# Replacing side chains in a minibinder against NEURL4

The target was human Neuralized-like protein 4 (NEURL4).

Target sequence: TLEFLENHGKNILLSNGNRTATRVASYNQGIVVINQPLVPQLLVQVRIDFLNRQWTSSLVLGVITCAPERLNFPASACALKRAAWLLRGRGVFHNGLKICEKFGPNLDTCPEGTILGLRLDSSGGLHLHVNGVDQGVAVPDVPQPCHALVDLYGQCEQVTIVNP

Starting binder sequence: SKYRVTIEVEGDPEALKRVALMIRWIAERLGLKVEIEVKDGKLRITIEGLSEELAKELAEYLKLLAEDWGLKVEVKIEES

Predicted complex (target, then binder):
């Protein structure tokens, strides 16, 4: 079963059998990682449960390609300089470099109830799904194994893993 | 006011292929012209038309990318 790993950002409280992550303080320290690596047949989905619109930026979604169980997370996902492929706003980032200015919808404007999904295709391409609709290839070739990551940043205060 | 980044990489052939494809993909998304050639068993990749700031950022990024794939890499930045 898919769960968030016990190793997570300092401001995260896990609940609902480790399927719900809540950021309980501040605007950062909210990184969570899915316990199973992505494989081509696996669609990892999270629902945005609660947003606080006083912040202008929202969650970051992506993958890490290093072993997550004992990783020391930075305060925000975008500070990861190694082994990270991230979607933030409309941009795609790899190891701190913005490599695409515009991909998919703006994550900063996704409302509560939005279901965001990640999967790998057979070529190792990373796909974003929004409310069940494939947005295409965000990254053409992600090294495996990799794990889905969510940073409950800014606006995003709670997400829950949901089944397809 | 334009800069060129050149990297030379060597190592496992499959890793070289994947790194080259990734670099081409990234350059395309950034609107940059990339040239890739094979000389003496090494892969040479040249990216032109860069601002000084982007050349520095890209050079560091490409070095780390190649090293993550276990490749031996040399990077240089030249004003062109």
């Amino acid at each position: 079963t898919l769960e968030f790993l016990e190793n997570h950002g300092k401001n995260i409280l896990l609940s609902n059998g480790n399927r719900t992550a809540t950021r309980v303080a501040s605007y950062n320290q909210g990184i969570v990682v899915i316990n199973q690596p992505l494989v081509p047949q696996l669609l990892v989905q999270v629902r945005i449960d609660f947003l606080n619109r006083q912040w202008t930026s929202s969650l970051v979604l992506g993958v890490i390609t290093c072993a997550p169980e004992r990783l020391n997370f930075p305060a925000s996902a975008c500070a990861l300089k190694r082994a990270a492929w991230l979607l933030r706003g409309r941009g795609v980032f790899h190891n701190g470099l913005k490599i695409c200015e515009k991909f998919g919808p703006n994550l900063d404007t996704c409302p509560e109830g939005t279901i965001l999904g990640l999967r790998l295709d057979s070529s190792g391409g990373l796909h974003l799904h929004v409310n069940g609709v494939d947005q295409g290839v965000a990254v053409p070739d992600v090294p495996q194994p990799c794990h889905a990551l969510v940073d409950l940043y800014g606006q995003c205060e709670q997400v829950t893993i949901v089944n397809p | 006011s334009k800069y060129r980044v050149t990297i030379e990489v060597e190592g496992d052939p499959e890793a070289l292929k994947r790194v080259a494809l990734m670099i081409r993909w990234i350059a395309e998304r950034l609107g940059l012209k990339v040239e890739i050639e094979v000389k003496d068993g090494k892969l040479r990749i040249t990216i032109e038309g860069l601002s000084e700031e982007l050349a520095k950022e890209l050079a560091e990024y490409l070095k780390l990318l190649a090293e993550d794939w276990g490749l031996k890499v040399e990077v240089k930045i030249e004003e062109s």

All structures and binding changes described here were predicted by computation, not observed in experiments.

## Round 1

M22->L and R29->K, both in the binder's first helix, were predicted to be harmless, and the starting design remained the reference, the best design so far. Methionine had reached target W85, P140 and D141, whereas the shorter leucine kept only W85. Lysine rested against target C100, as arginine had. New contacts with target R82 and P143 may have offset the losses, which included packing on target I99.

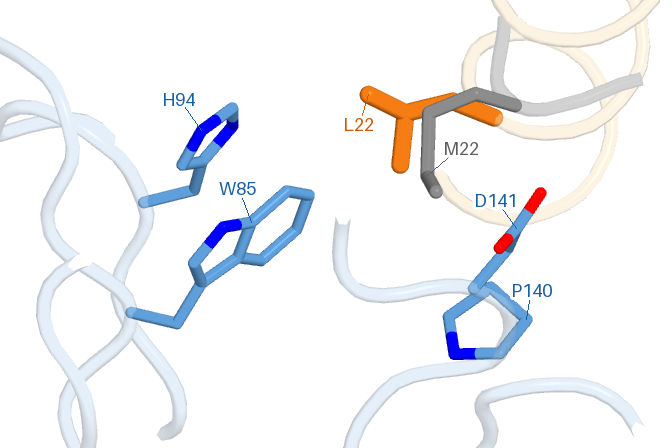
M22->L with target W85, H94, P140 and D141, showing the old side chain in gray, the new one in orange and target residues in blue. Throughout, dashed lines are the polar contacts of just the one model drawn; a bond that most other predictions lack is treated as absent in the text.

## Round 2

Pairing R29->K with L64->W in the second helix was expected to reduce affinity, and neither was kept. Binder R29 had touched target C100, while binder L64 had no stable partner. The variant could not be placed reliably on the target, so contacts offered no explanation.

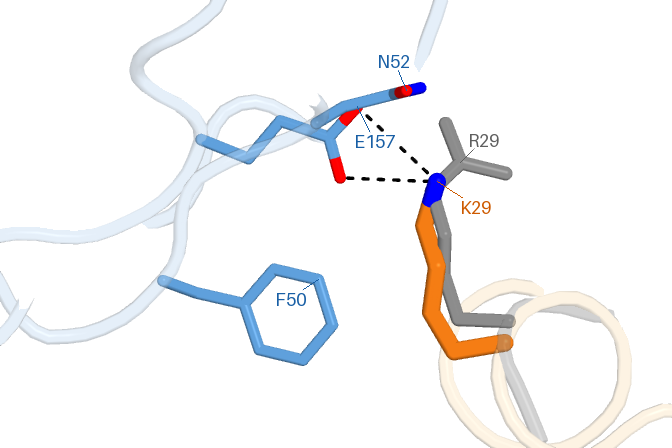
R29->K, with the old binder overlaid on the new pose, and target F50, N52 and E157.

## Round 3

With R29->K and the second-helix replacement D68->N, the binder was predicted to bind worse, leaving the reference unchanged. Binder D68 had grazed target R82 and N95. Removing a negative charge near an arginine was a plausible cost, but the new binding geometry was too uncertain to tell.

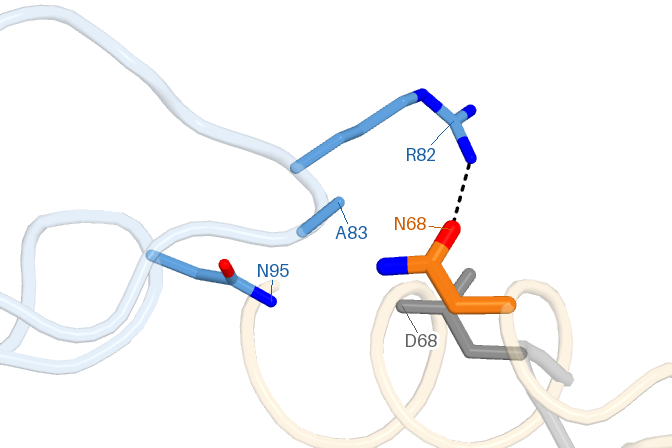
D68->N with target R82, A83 and N95.

## Round 4

R29->K and I47->F were expected to enhance affinity slightly, and this pair became the reference. Binder position 29 exchanged packing on target C100 for a light touch on target I99. Position 47, in the binder's third strand, made no lasting target contact in either form. These contacts did not explain the gain.

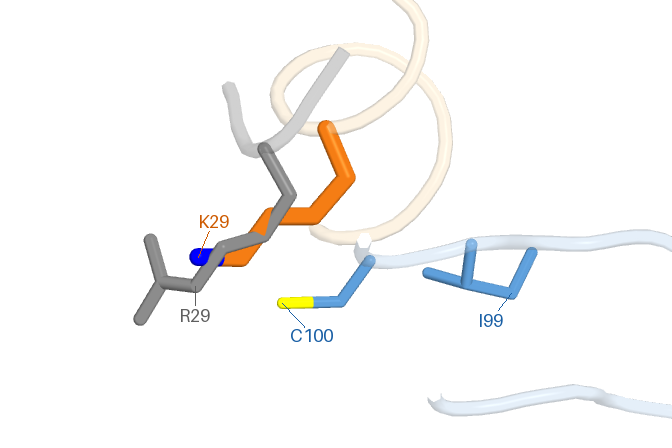
R29->K with target I99 and C100.

## Round 5

F47->I with D68->M was predicted to be very harmful and was discarded. In the reference, binder D68 formed a salt bridge with target R82 and hydrogen bonds to target N95 and the A83 backbone. Methionine cannot reproduce that polar network, which may be why no reliable binding arrangement emerged, although its effect was not isolated.

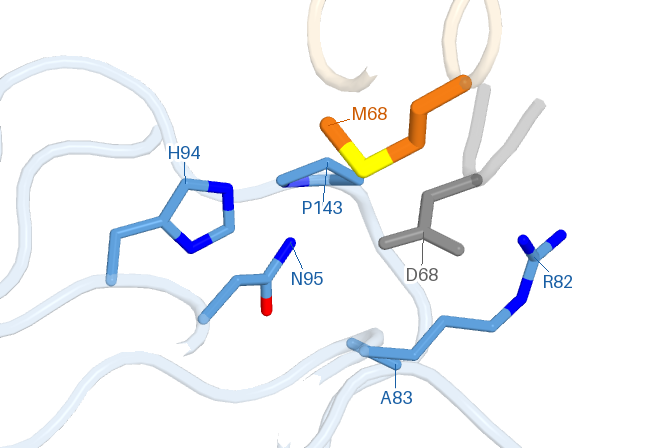
D68->M with target R82, A83, H94, N95 and P143.

## Round 6

A variant carrying I26->F in the first helix and F47->I was predicted to bind far worse, so the reference stood. Binder I26 had brushed target I99, and the variant had no dependable placement. An aromatic ring may have crowded the interface, but this round alone could not separate the replacements.

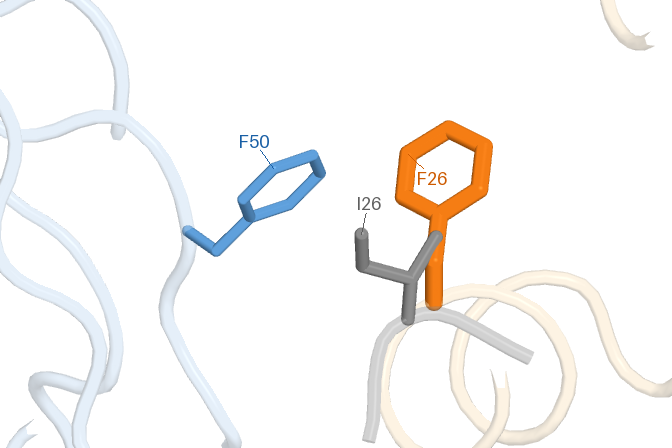
I26->F, with the old binder overlaid on the new pose, and target F50.

## Round 7

L30->M and F47->I were predicted to be slightly helpful and were adopted, leaving K29 and M30 as the differences from the start. In the first helix, leucine had only skimmed target L97 and K98. Flexible methionine settled against the hydrophobic target residues L97 and I99, and binder W25 gained target V139. Better nonpolar packing may have contributed.

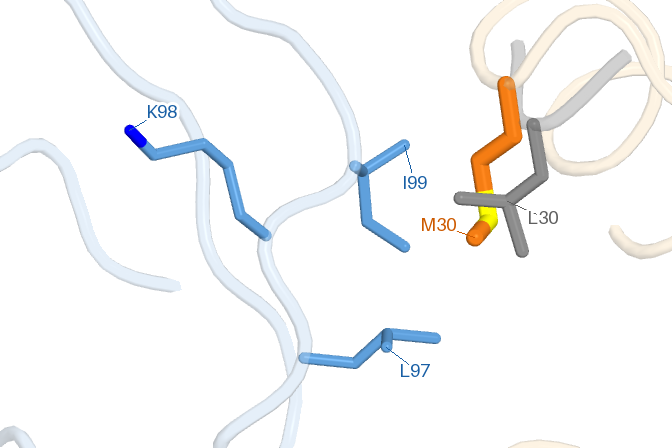
L30->M with target L97, K98 and I99.

## Round 8

L21->R with M30->L was expected to leave affinity about the same, and the reference was retained. Binder position 21, previously without a steady partner on the first helix, formed a salt bridge with target D141. Meanwhile, binder L30 only grazed target L97 and K98. Other contacts came and went, and the gains and losses may have cancelled.

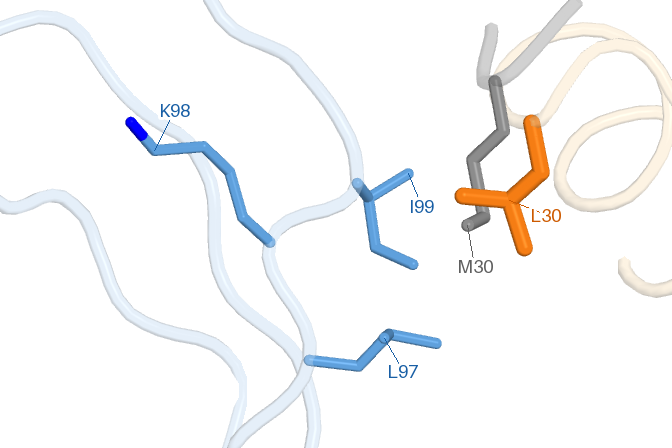
M30->L with target L97, K98 and I99.

## Round 9

On its own, I26->F was expected to reduce affinity greatly, and it was rejected. Isoleucine had packed against target I99, whereas the phenylalanine variant could not be positioned with confidence. Both residues are hydrophobic, so size or shape was the likelier problem, consistent with round 6.

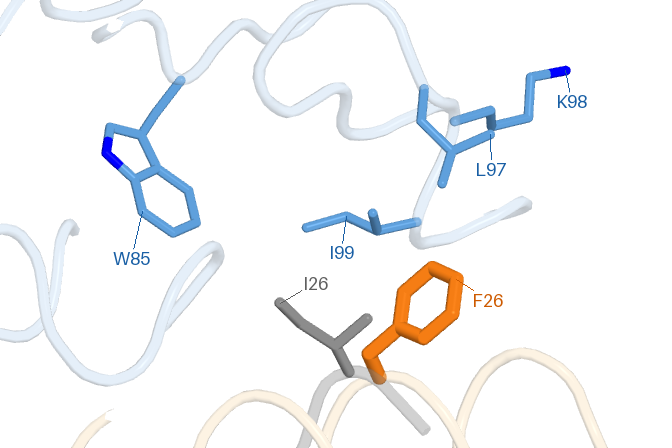
I26->F with target W85, L97, K98 and I99.

## Round 10

M30->L and S80->T were predicted to be neutral and were not carried forward. Binder position 30 kept target I99 but lost target L97. Position 80, at the binder's C-terminus, had no steady target contact before or after. New second-helix packing on target W85 and V142 may have balanced losses along the first helix.

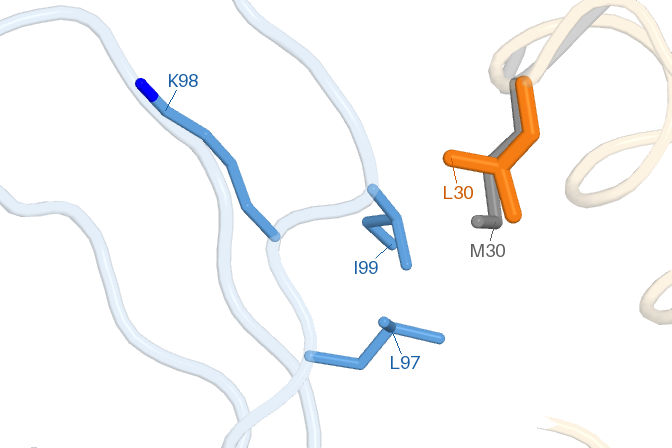
M30->L beside target L97, K98 and I99.

## Round 11

Predicted binding hardly changed with M30->L and L58->M, and the reference stayed. Binder L30 again held target I99 without L97. At position 58 in the binder's second helix, both leucine and methionine only just reached target L97, so the longer chain added no evident packing.

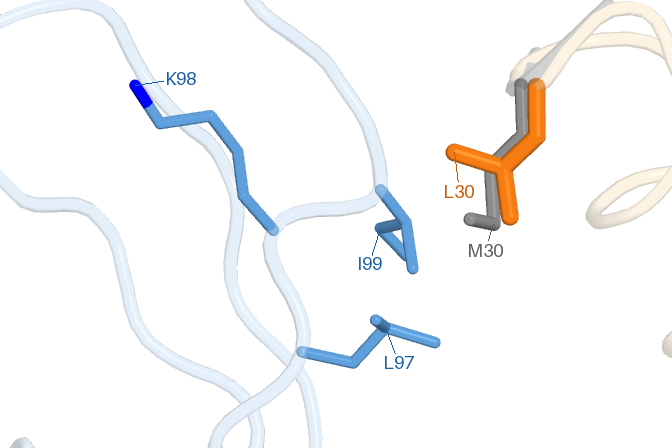
M30->L and target residues L97, K98 and I99.

## Round 12

The combination of K2->R and M30->L was predicted to be harmless but did not displace the reference. Position 2, in the binder's N-terminal loop, stayed positive and without a stable target partner. Binder position 30 once more gave up target L97 and retained I99.

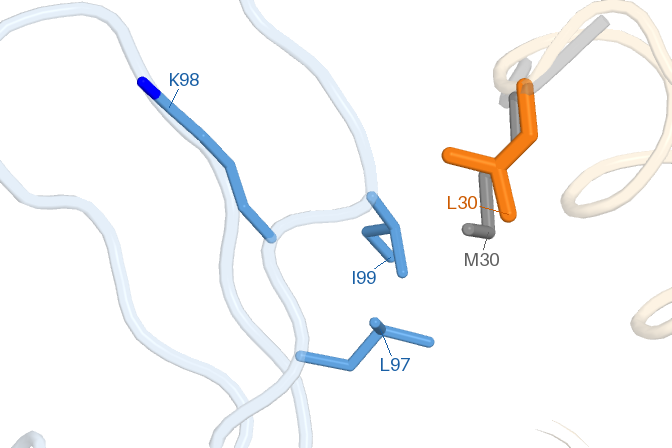
M30->L shown with target L97, K98 and I99.

## Round 13

With M30->L and L64->I, the design was predicted to bind slightly better and became the reference, now differing from the start at K29 and I64. Binder L30 touched target L97, K98 and I99 only lightly. Both side chains at binder position 64 lay against target R82, and binder W69 gained target V142. Since M30->L had appeared in several neutral pairs, isoleucine's shape was a possible cause, though it was not tested alone.

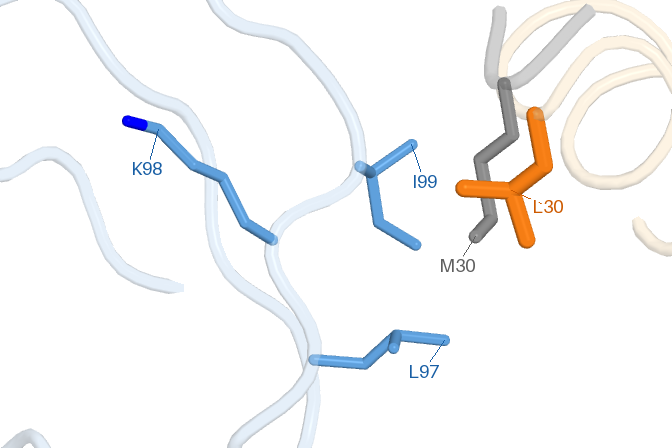
M30->L alongside target L97, K98 and I99.

## Round 14

I64->L and D68->E together were predicted to be harmful and were dropped. Binder position 64 still contacted target R82. Glutamate kept aspartate's hydrogen bond to the target A83 backbone and added bonds to target H94 and N95, but lost the R82 salt bridge. Binder Y61 also lost its hydrogen bond to target H94. The extra methylene may have misplaced the charge, although the reversion at 64 could also have contributed.

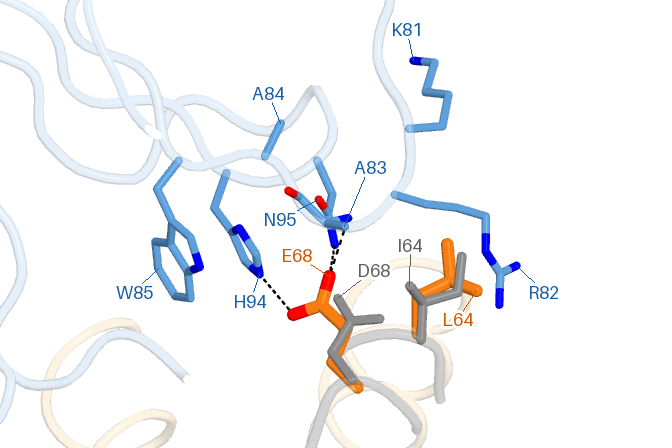
D68->E and I64->L with target K81, R82, A83, A84, W85, H94 and N95.

## Round 15

I23->L with I64->L was expected to reduce affinity, so the reference held. Position 23, in the binder's first helix, had no steady target contact with either residue, yet neighbouring M22 lost target P140 and D141. Binder position 64 slipped from target R82 to a faint contact with target K81. Either disturbance could have mattered.

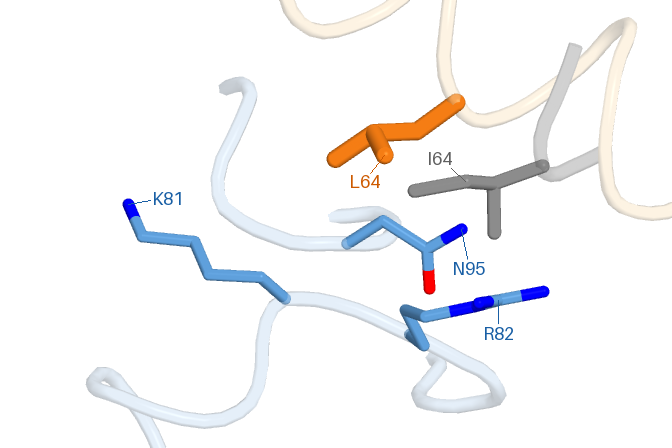
I64->L with target K81, R82 and N95.

## Round 16

The single replacement I64->F was expected to enhance affinity and gave the new reference. Like isoleucine, phenylalanine packed against target R82, and binder W25 gained target W85. A flat ring can lie along an arginine and attract its positive charge, which may explain the benefit. Aromaticity alone seemed insufficient, since the bulkier tryptophan had been part of an unfavorable pair in round 2.

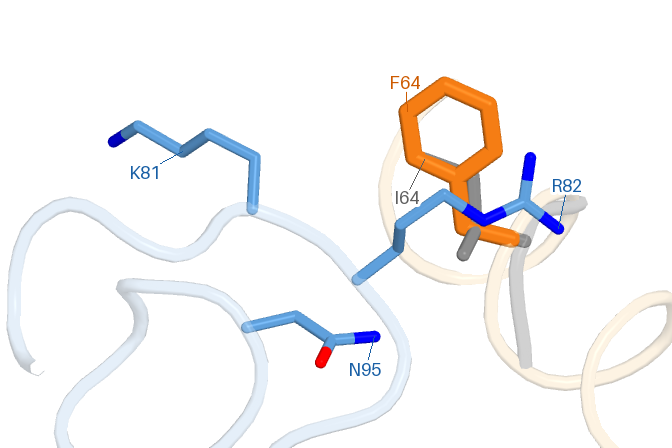
I64->F with target K81, R82 and N95.

## Round 17

M22->L alone was predicted to be very harmful and was not kept. Methionine had spanned target W85, P140 and D141, but leucine retained only P140, and binder W25 lost target W85 as well. The same replacement had been tolerated alongside R29->K in round 1, suggesting that the value of methionine's reach depended on the surrounding interface.

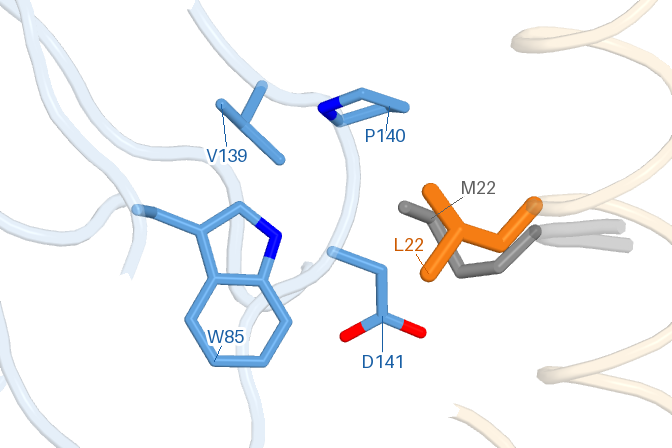
M22->L with target W85, V139, P140 and D141.

## The final design

The best design came from round 16 and differed from the start only by R29->K and L64->F. It was predicted to bind far better than the starting design, with moderate confidence in the modelled interface.

Final binder sequence: SKYRVTIEVEGDPEALKRVALMIRWIAEKLGLKVEIEVKDGKLRITIEGLSEELAKELAEYLKFLAEDWGLKVEVKIEES

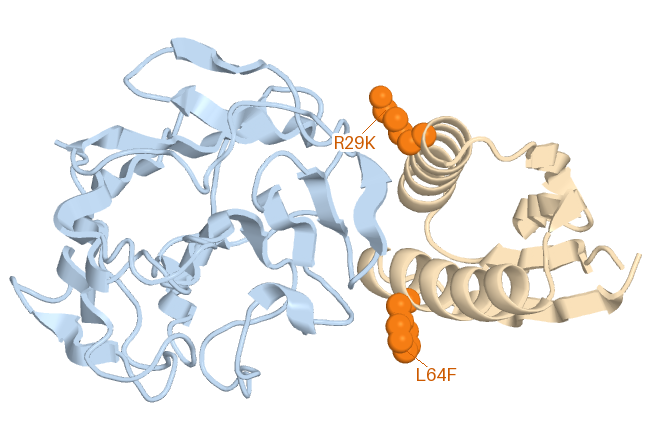
The final complex, with the target in pale blue, the binder in pale orange and side chains that differ from the start as orange spheres.

## What this target wants from a binder

The predictions favored two helices presenting hydrophobic side chains flanked by complementary charges. On the binder's first helix, positive R18 paired with target D141, flexible M22 spanned target W85, P140 and D141, and aromatic W25 covered target W85, I99 and P140. Binder K29 also leaned on target I99. Isoleucine suited binder position 26, while position 30 accepted leucine or methionine.

On the second helix, the favored arrangement surrounded target R82 with the ring of binder F64 and salt bridges from binder E67 and D68. Binder Y61 hydrogen-bonded to target H94 and packed against target N95 and L97. Hydrophobic binder L65 also met target H94, and binder W69 covered the target loop from D141 to P143.

The predictions argued most clearly against phenylalanine at binder position 26 and, in the final setting, leucine at 22. Tryptophan at 64, leucine at 23, and asparagine, methionine or glutamate at 68 also looked unfavorable, though each was tried only in a pair.